# Tuning a nanobody against a cupin domain

Our target is a cupin domain-containing protein from Actinomycetota: MSPVVPIAARRRHETPAGVMTTLASPTLGATTRLSLWEVAMAAGASGPLHTIDSEQIWTLFEGEIAITVGERREVLRPGDTLAVAGGVGRQVQATTDARLLVCGNGDAVASVPGQPTPLGTPPWIA

Our binder is a nanobody, and it starts as: QVQLVETGGGLVQPGGSLRLSCTASGFILSLLNTTWYRQAPGKQRELVAVISSVDGKTNYTDSVRGRFTISRDNTKNMVYLQMNSLKPEDTAVYYCNVDFGDSWGQGTQVTVSS

Modelled complex:
Amino acid sequence: MSPVVPIAARRRHETPAGVMTTLASPTLGATTRLSLWEVAMAAGASGPLHTIDSEQIWTLFEGEIAITVGERREVLRPGDTLAVAGGVGRQVQATTDARLLVCGNGDAVASVPGQPTPLGTPPWIA
Amino acid sequence: QVQLVETGGGLVQPGGSLRLSCTASGFILSLLNTTWYRQAPGKQRELVAVISSVDGKTNYTDSVRGRFTISRDNTKNMVYLQMNSLKPEDTAVYYCNVDFGDSWGQGTQVTVSS
Repeated sequence: MSPVVPIAARRRHETPAGVMTTLASPTLGATTRLSLWEVAMAAGASGPLHTIDSEQIWTLFEGEIAITVGERREVLRPGDTLAVAGGVGRQVQATTDARLLVCGNGDAVASVPGQPTPLGTPPWIA
Repeated sequence: QVQLVETGGGLVQPGGSLRLSCTASGFILSLLNTTWYRQAPGKQRELVAVISSVDGKTNYTDSVRGRFTISRDNTKNMVYLQMNSLKPEDTAVYYCNVDFGDSWGQGTQVTVSS
């Protein structure tokens, strides 16, 4: 069997903040540790303030987003890449329709700052 | 647009039970981790329970562990919070939400008083 995950096999999750499409993960393809997913956000969409317990790499390939990481606000344009450390609060706002790739650990745990009970692993990461 | 609707609140005596229900329009709850929060007057909103969409495992804040149970009925697109052994400190407006939900429904009031 081919180890390729074809485009038709991608797994899609709609969330209030945007559409998450898994390209590869521990449950989709042959990864042991890493997940790769696409985020599509409509202009004006905003994600929640949250943390992830491990590092992620964010690469924007369409549109424009602003991401707040800790107390810093960064604007990403097509081709820009940002590494986001584990444990730091982050919040994303799309100023245009936007599409980005995110890579991170497949067992990553999301939390809401100030809440001791974690949300768990997002299903598009797992 | 995702809309979340909470029902099942009411007035109950200490030691009593209630079951809250969470429904969503335009969305399948089983696809995302689903949470219950509560907010008492003058306090910040507190996450009380979560059920994983990945493996169905549940977690709870310490003050409700052993008394509250979150569960899911995928055929009805519903998530529940069974609240047993209710105490006056459980008095709050209860809200459900999903992964990356940034809006809140009206909530459902739970009042525990003697």

Let's look at the site. The nanobody's CDR3 reaches target P16 and places F100 among target A17, M20, P48, H50 and W124. CDR1 meets target E14 and T15, and joins CDR2 and the framework along a target loop running from Q115 to A126.

Everything here is predicted in silico, with structures and binding outcomes computed rather than measured. Numbering is sequential along each chain, with no antibody scheme. Each step mutates the running best nanobody, and I always flag target residues as such.

## 1. S53N

We begin in CDR2, where S53 grazes target P123. With asparagine, the design is predicted to bind far worse. No reliable pose emerges, so we can only suspect that the larger side chain crowds this spot.

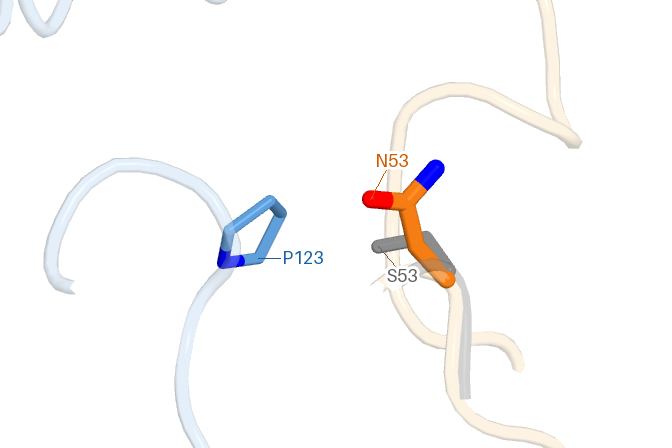
S53N beside target P123, with the old side chain gray, the new one orange and the target's residues blue. The close-ups each come from a single predicted structure, whose polar contacts are dashed; the text goes by what most predictions agree on, which may be fewer bonds.

## 2. F27R+T35W+N59Y

F27 rests on target E14 and T15, T35 brushes target L119, and N59 lies against target T117. Predicted binding gets worse. The nanobody docks differently: R27 hydrogen-bonds to target T117 and the target P118 backbone, W35 meets target T15 and P16, and Y59 has no stable partner. The added bulk may disfavor the original fit.

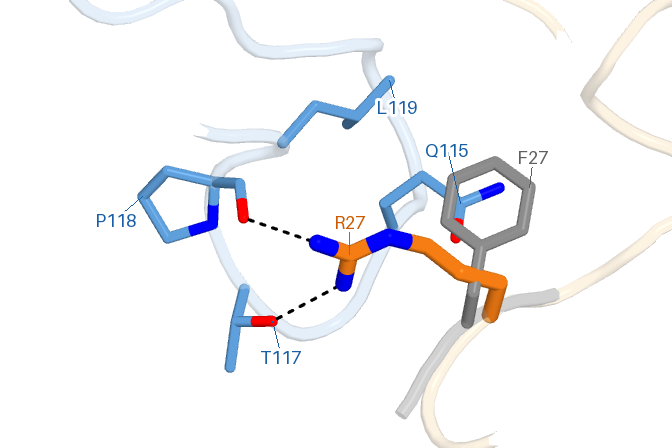
F27R with target Q115, T117, P118 and L119, the old binder overlaid on the new pose.

## 3. G101I

Over in CDR3, G101 just reaches target P16. The isoleucine variant is predicted to bind far worse, and cannot be placed with confidence. Perhaps a large, branched side chain does not fit this part of the loop.

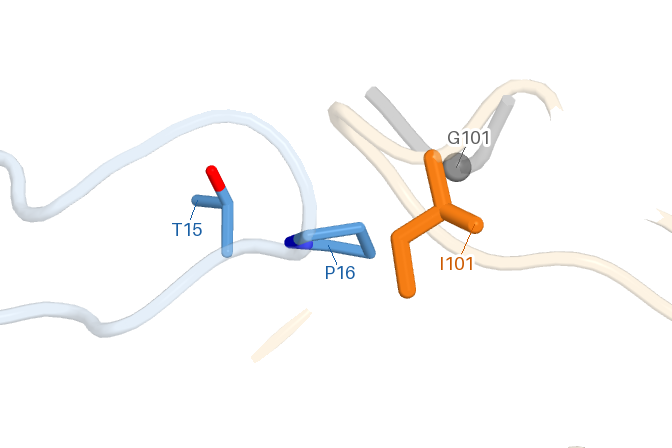
G101I near target T15 and P16, overlaid on the earlier pose.

## 4. L31K

L31, in CDR1, skims target H13 and P123. Lysine is predicted to bind better, so it enters the running best. The contacts stay just as faint and don't explain the gain. Possibly a charged side chain suits this edge because it is more easily hydrated.

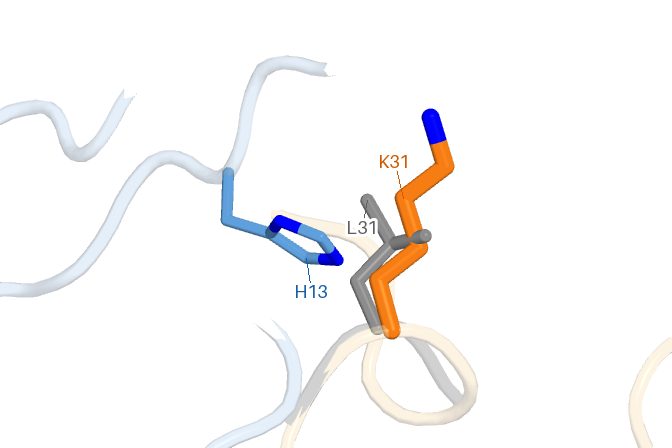
L31K beside target H13.

## 5. G26N+N33T+T35D

Within CDR1, G26 has no lasting contact, N33 hydrogen-bonds to the backbone of target L119 and T121, and T35 grazes target L119. This trio is predicted to bind far worse, with no dependable pose. Threonine may be too short for those bonds, and aspartate may dislike a neighboring leucine, but we can't separate the effects.

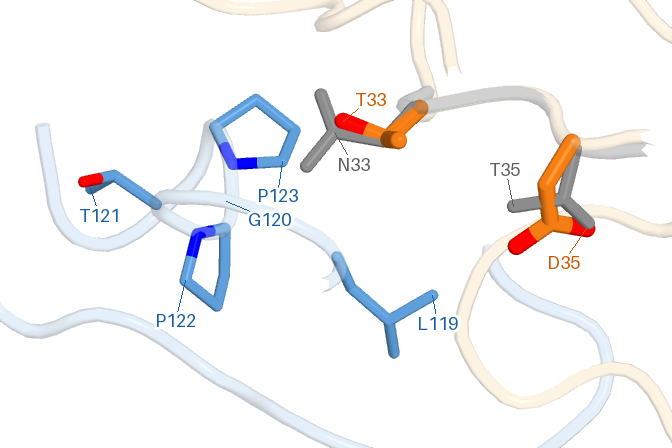
N33T+T35D along target L119 to P123, overlaid on the earlier pose.

## 6. V98D

V98, in CDR3, sits against the ring of target P16. The prediction for aspartate is far worse binding. The pose changes, and D98 hardly reaches the proline. Burying a charge against a nonpolar ring is costly, which is the likely reason.

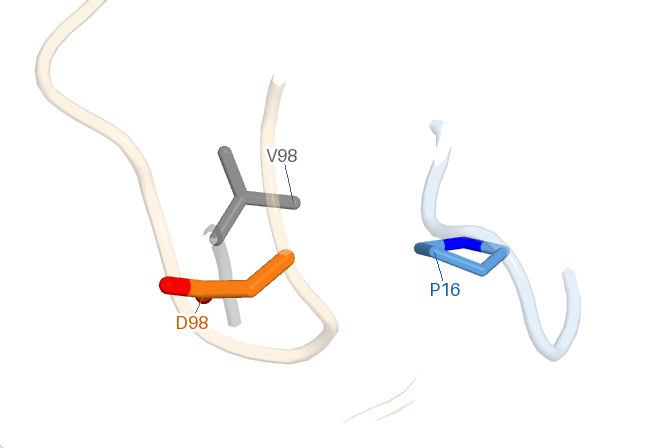
V98D beside target P16.

## 7. K31V+V54G+D102N

K31 skims target H13 and P123, V54 in CDR2 covers target P123 and A126, and D102 in CDR3 brushes target P16 and S46. Together, the mutations are predicted to make binding far worse. V31 and N102 keep the light contacts, while G54 loses its hold. That lost packing is a plausible cause, though removing the lysine may contribute.

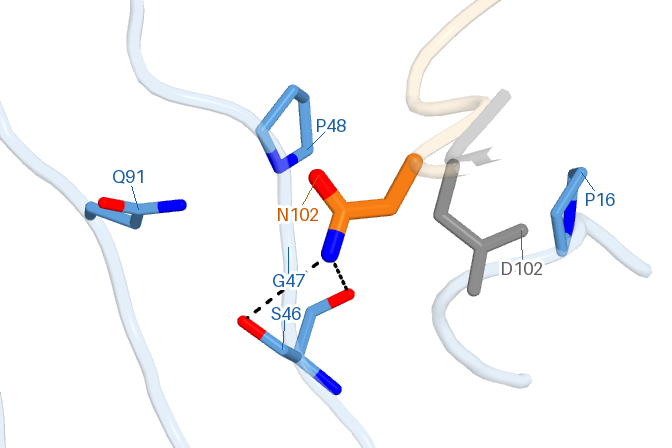
D102N with target P16, S46, G47, P48 and Q91.

## 8. S53D

Back to S53, at the fringe of target P123. Aspartate is predicted to bind far worse, even though it now presses against that proline. So more contact need not help. Since neutral asparagine also fares badly, I would suspect size or shape more than charge alone.

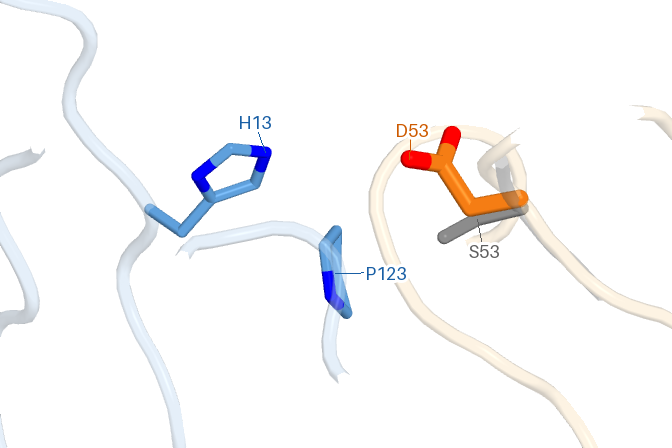
S53D with target H13 and P123.

## 9. L32D+V98D+F100L

L32, in CDR1, lightly touches target E14, T15, P123 and W124. V98 rests on target P16, and F100 fills the patch around target M20, P48 and W124. We get far worse predicted binding. D32 only grazes target P123 and W124, D98 disengages, and L100 reaches just target T15 and W124. Nanobody D99 also loses target W124. Stripping away so much nonpolar surface probably hurts, although V98D alone is already damaging.

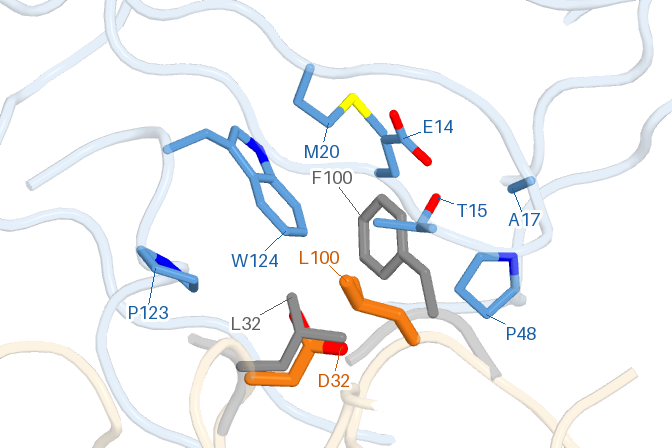
F100L+L32D among target E14, T15, A17, M20, P48, P123 and W124.

## 10. K31L+V54G+G101N

Here K31 borders target H13 and P123, V54 leans on target P123 and A126, and G101 grazes target P16. The variant is predicted to bind far worse. In its altered pose, L31 meets target V112 and Q115, while G54 and N101 hold nothing steadily. Any of the three could be unsettling the original arrangement.

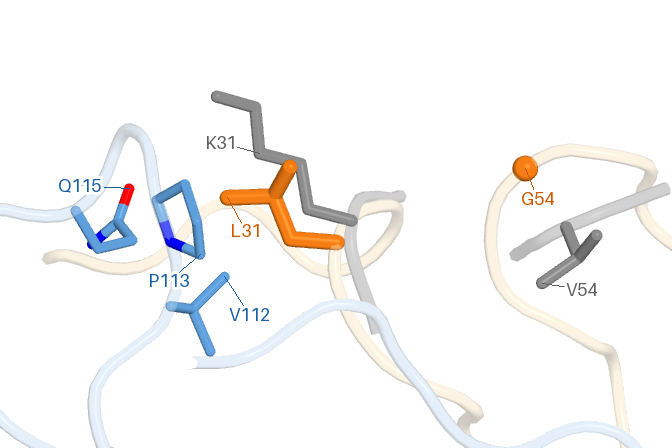
K31L+V54G with target V112, P113 and Q115, the old binder overlaid on the new pose.

## 11. G101S

Take G101 again, with its glancing contact on target P16. Serine is predicted to bind better, and joins L31K in the running best. S101 and F27 now both rest on that proline. F100 trades target H50 for target T15 and gains a backbone-to-backbone hydrogen bond with target A17. A small side chain seems to seat the loop where isoleucine, and perhaps asparagine, are too large.

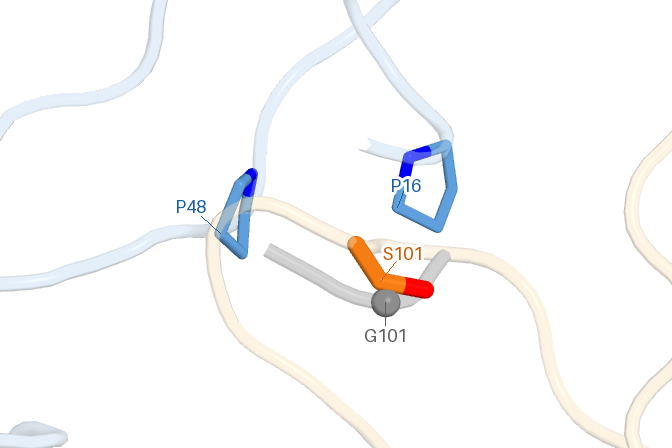
G101S with target P16 and P48.

## 12. K31L

This step restores the starting leucine, where K31 skims target H13 and P123. Predicted binding is worse. The same faint contacts again offer no explanation, but we now see the preference for lysine in both directions.

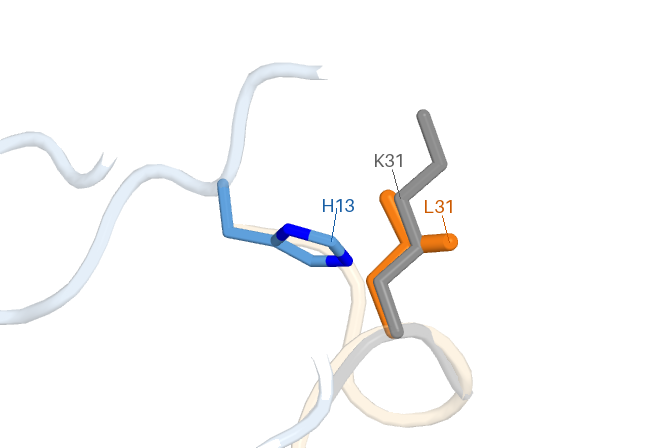
K31L beside target H13.

## 13. I28P

I28 lies in CDR1, without a regular partner on the target. With proline, the nanobody is predicted to bind worse. P28 finds no partner either, but F27 loses target P16, and F100 gives up packing with target T15 and A17 while regaining target H50. Proline restricts the backbone, so it may act by repositioning its neighbors.

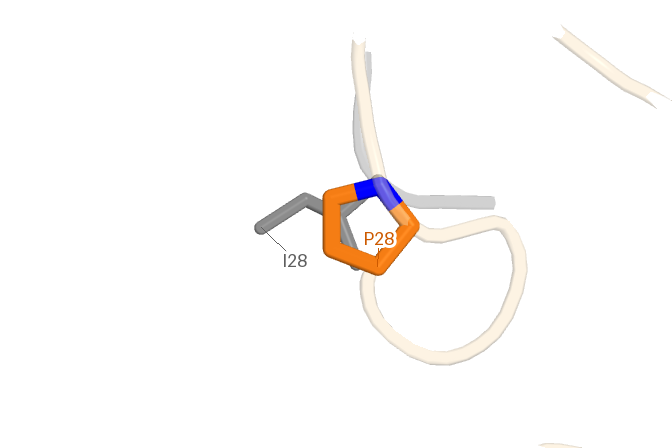
I28P, with no target residue close enough to draw.

## 14. I28P+K31L+V54G

I28 has no settled contact, K31 brushes target H13 and P123, and V54 lies against target P123 and A126. The combination is predicted to bind far worse. Contacts at 28 and 31 are unchanged, but G54 disengages and F27 loses target P16. Two of these mutations hurt individually, and losing the valine probably adds to the cost.

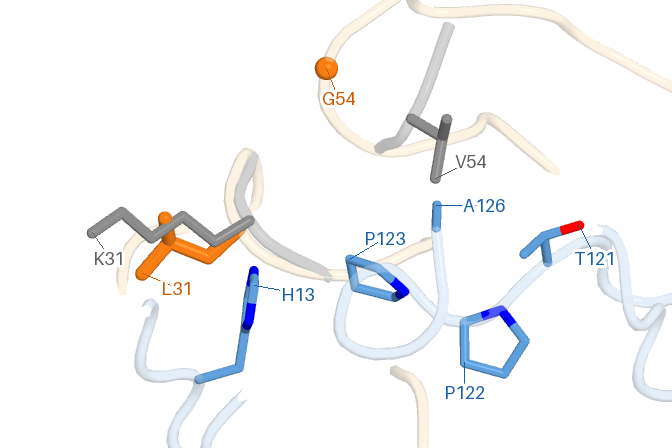
V54G+K31L with target H13, T121, P122, P123 and A126.

## 15. F27L+I28P+D102N

At this point F27 rests on target P16, I28 remains free of the target, and D102 lies against target P48. The design is predicted to bind better, so all three mutations carry forward.

L27 meets target E14 and P16, N102 meets target G47 and P48, and P28 still has no partner. Elsewhere, T35 settles onto target L119 and the F100 backbone hydrogen-bonds to target T15, though N33 loses its bond to target L119. Leucine may suit a proline-stiffened loop, and a neutral amide may pack more easily than a charge. We can't assign credit, but notice that a mutation unfavorable alone can belong to a favorable set.

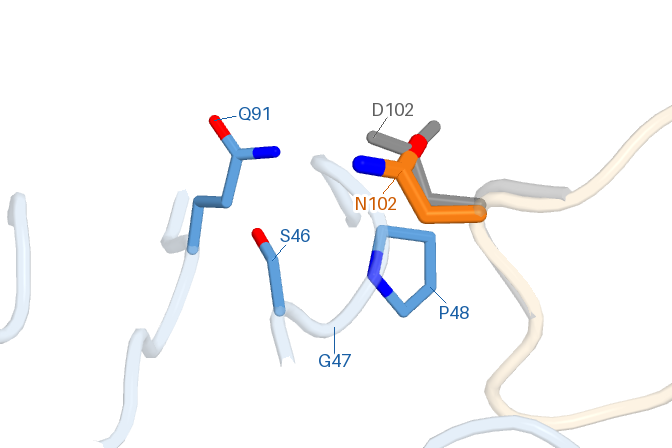
D102N with target S46, G47, P48 and Q91.

## 16. L32N+D99V+F100I

L32 now sits on target T15, and D99 on target W124. F100 nestles into a broad patch that includes target M20, M41, P48, V92 and W124. This variant is predicted to bind far worse. The pose shifts, N32 loses contact, and V99 and I100 both end up on target L119. Isoleucine probably cannot fill the space of the flat aromatic ring, although the other mutations may share the blame.

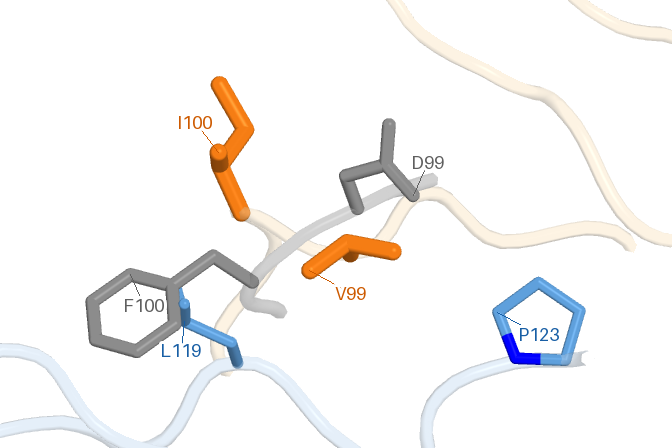
F100I+D99V with target L119 and P123, the old binder overlaid on the new pose.

## What this target wants

The overall best carries F27L+I28P+L31K+G101S+D102N. It is predicted to bind far better than the start, with a confidently modelled interface.

Its sequence is: QVQLVETGGGLVQPGGSLRLSCTASGLPLSKLNTTWYRQAPGKQRELVAVISSVDGKTNYTDSVRGRFTISRDNTKNMVYLQMNSLKPEDTAVYYCNVDFSNSWGQGTQVTVSS

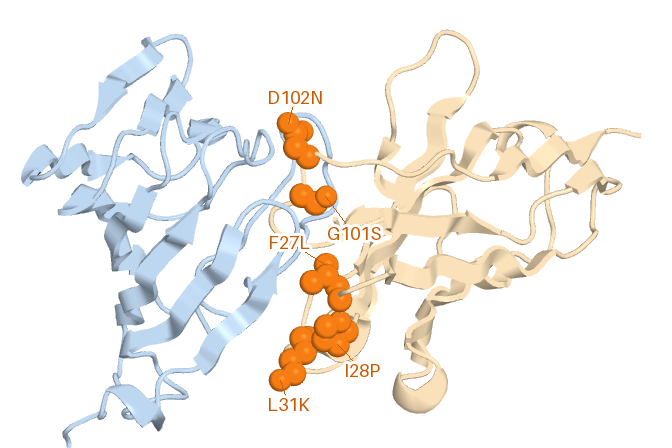
The whole final complex, with the target pale blue, the binder pale orange and side chains that differ from the start as orange spheres.

So what do the predictions favor? At the center, they favor aromatic F100 in the hydrophobic patch around target M20 and W124, though its replacements only come with other mutations. Around target P16, they favor nonpolar V98 and small S101, accompanied by V2 and L27. Nearby, L32 covers target T15, and neutral N102 covers target G47 and P48.

Along the target's long loop, the favored design keeps L47 and V50 on target L119, and V54 on target P123 and A126. N33 hydrogen-bonds to the target T121 backbone, while the framework backbone bonds to target Q115 and T117. At the rim, the predictions prefer lysine at 31 and serine at 53.

Finally, they argue against aspartate at 98, bulk at 101, asparagine or aspartate at 53, and proline at 28 on its own. Glycine at 54 is never isolated, but every design carrying it is predicted to bind far worse.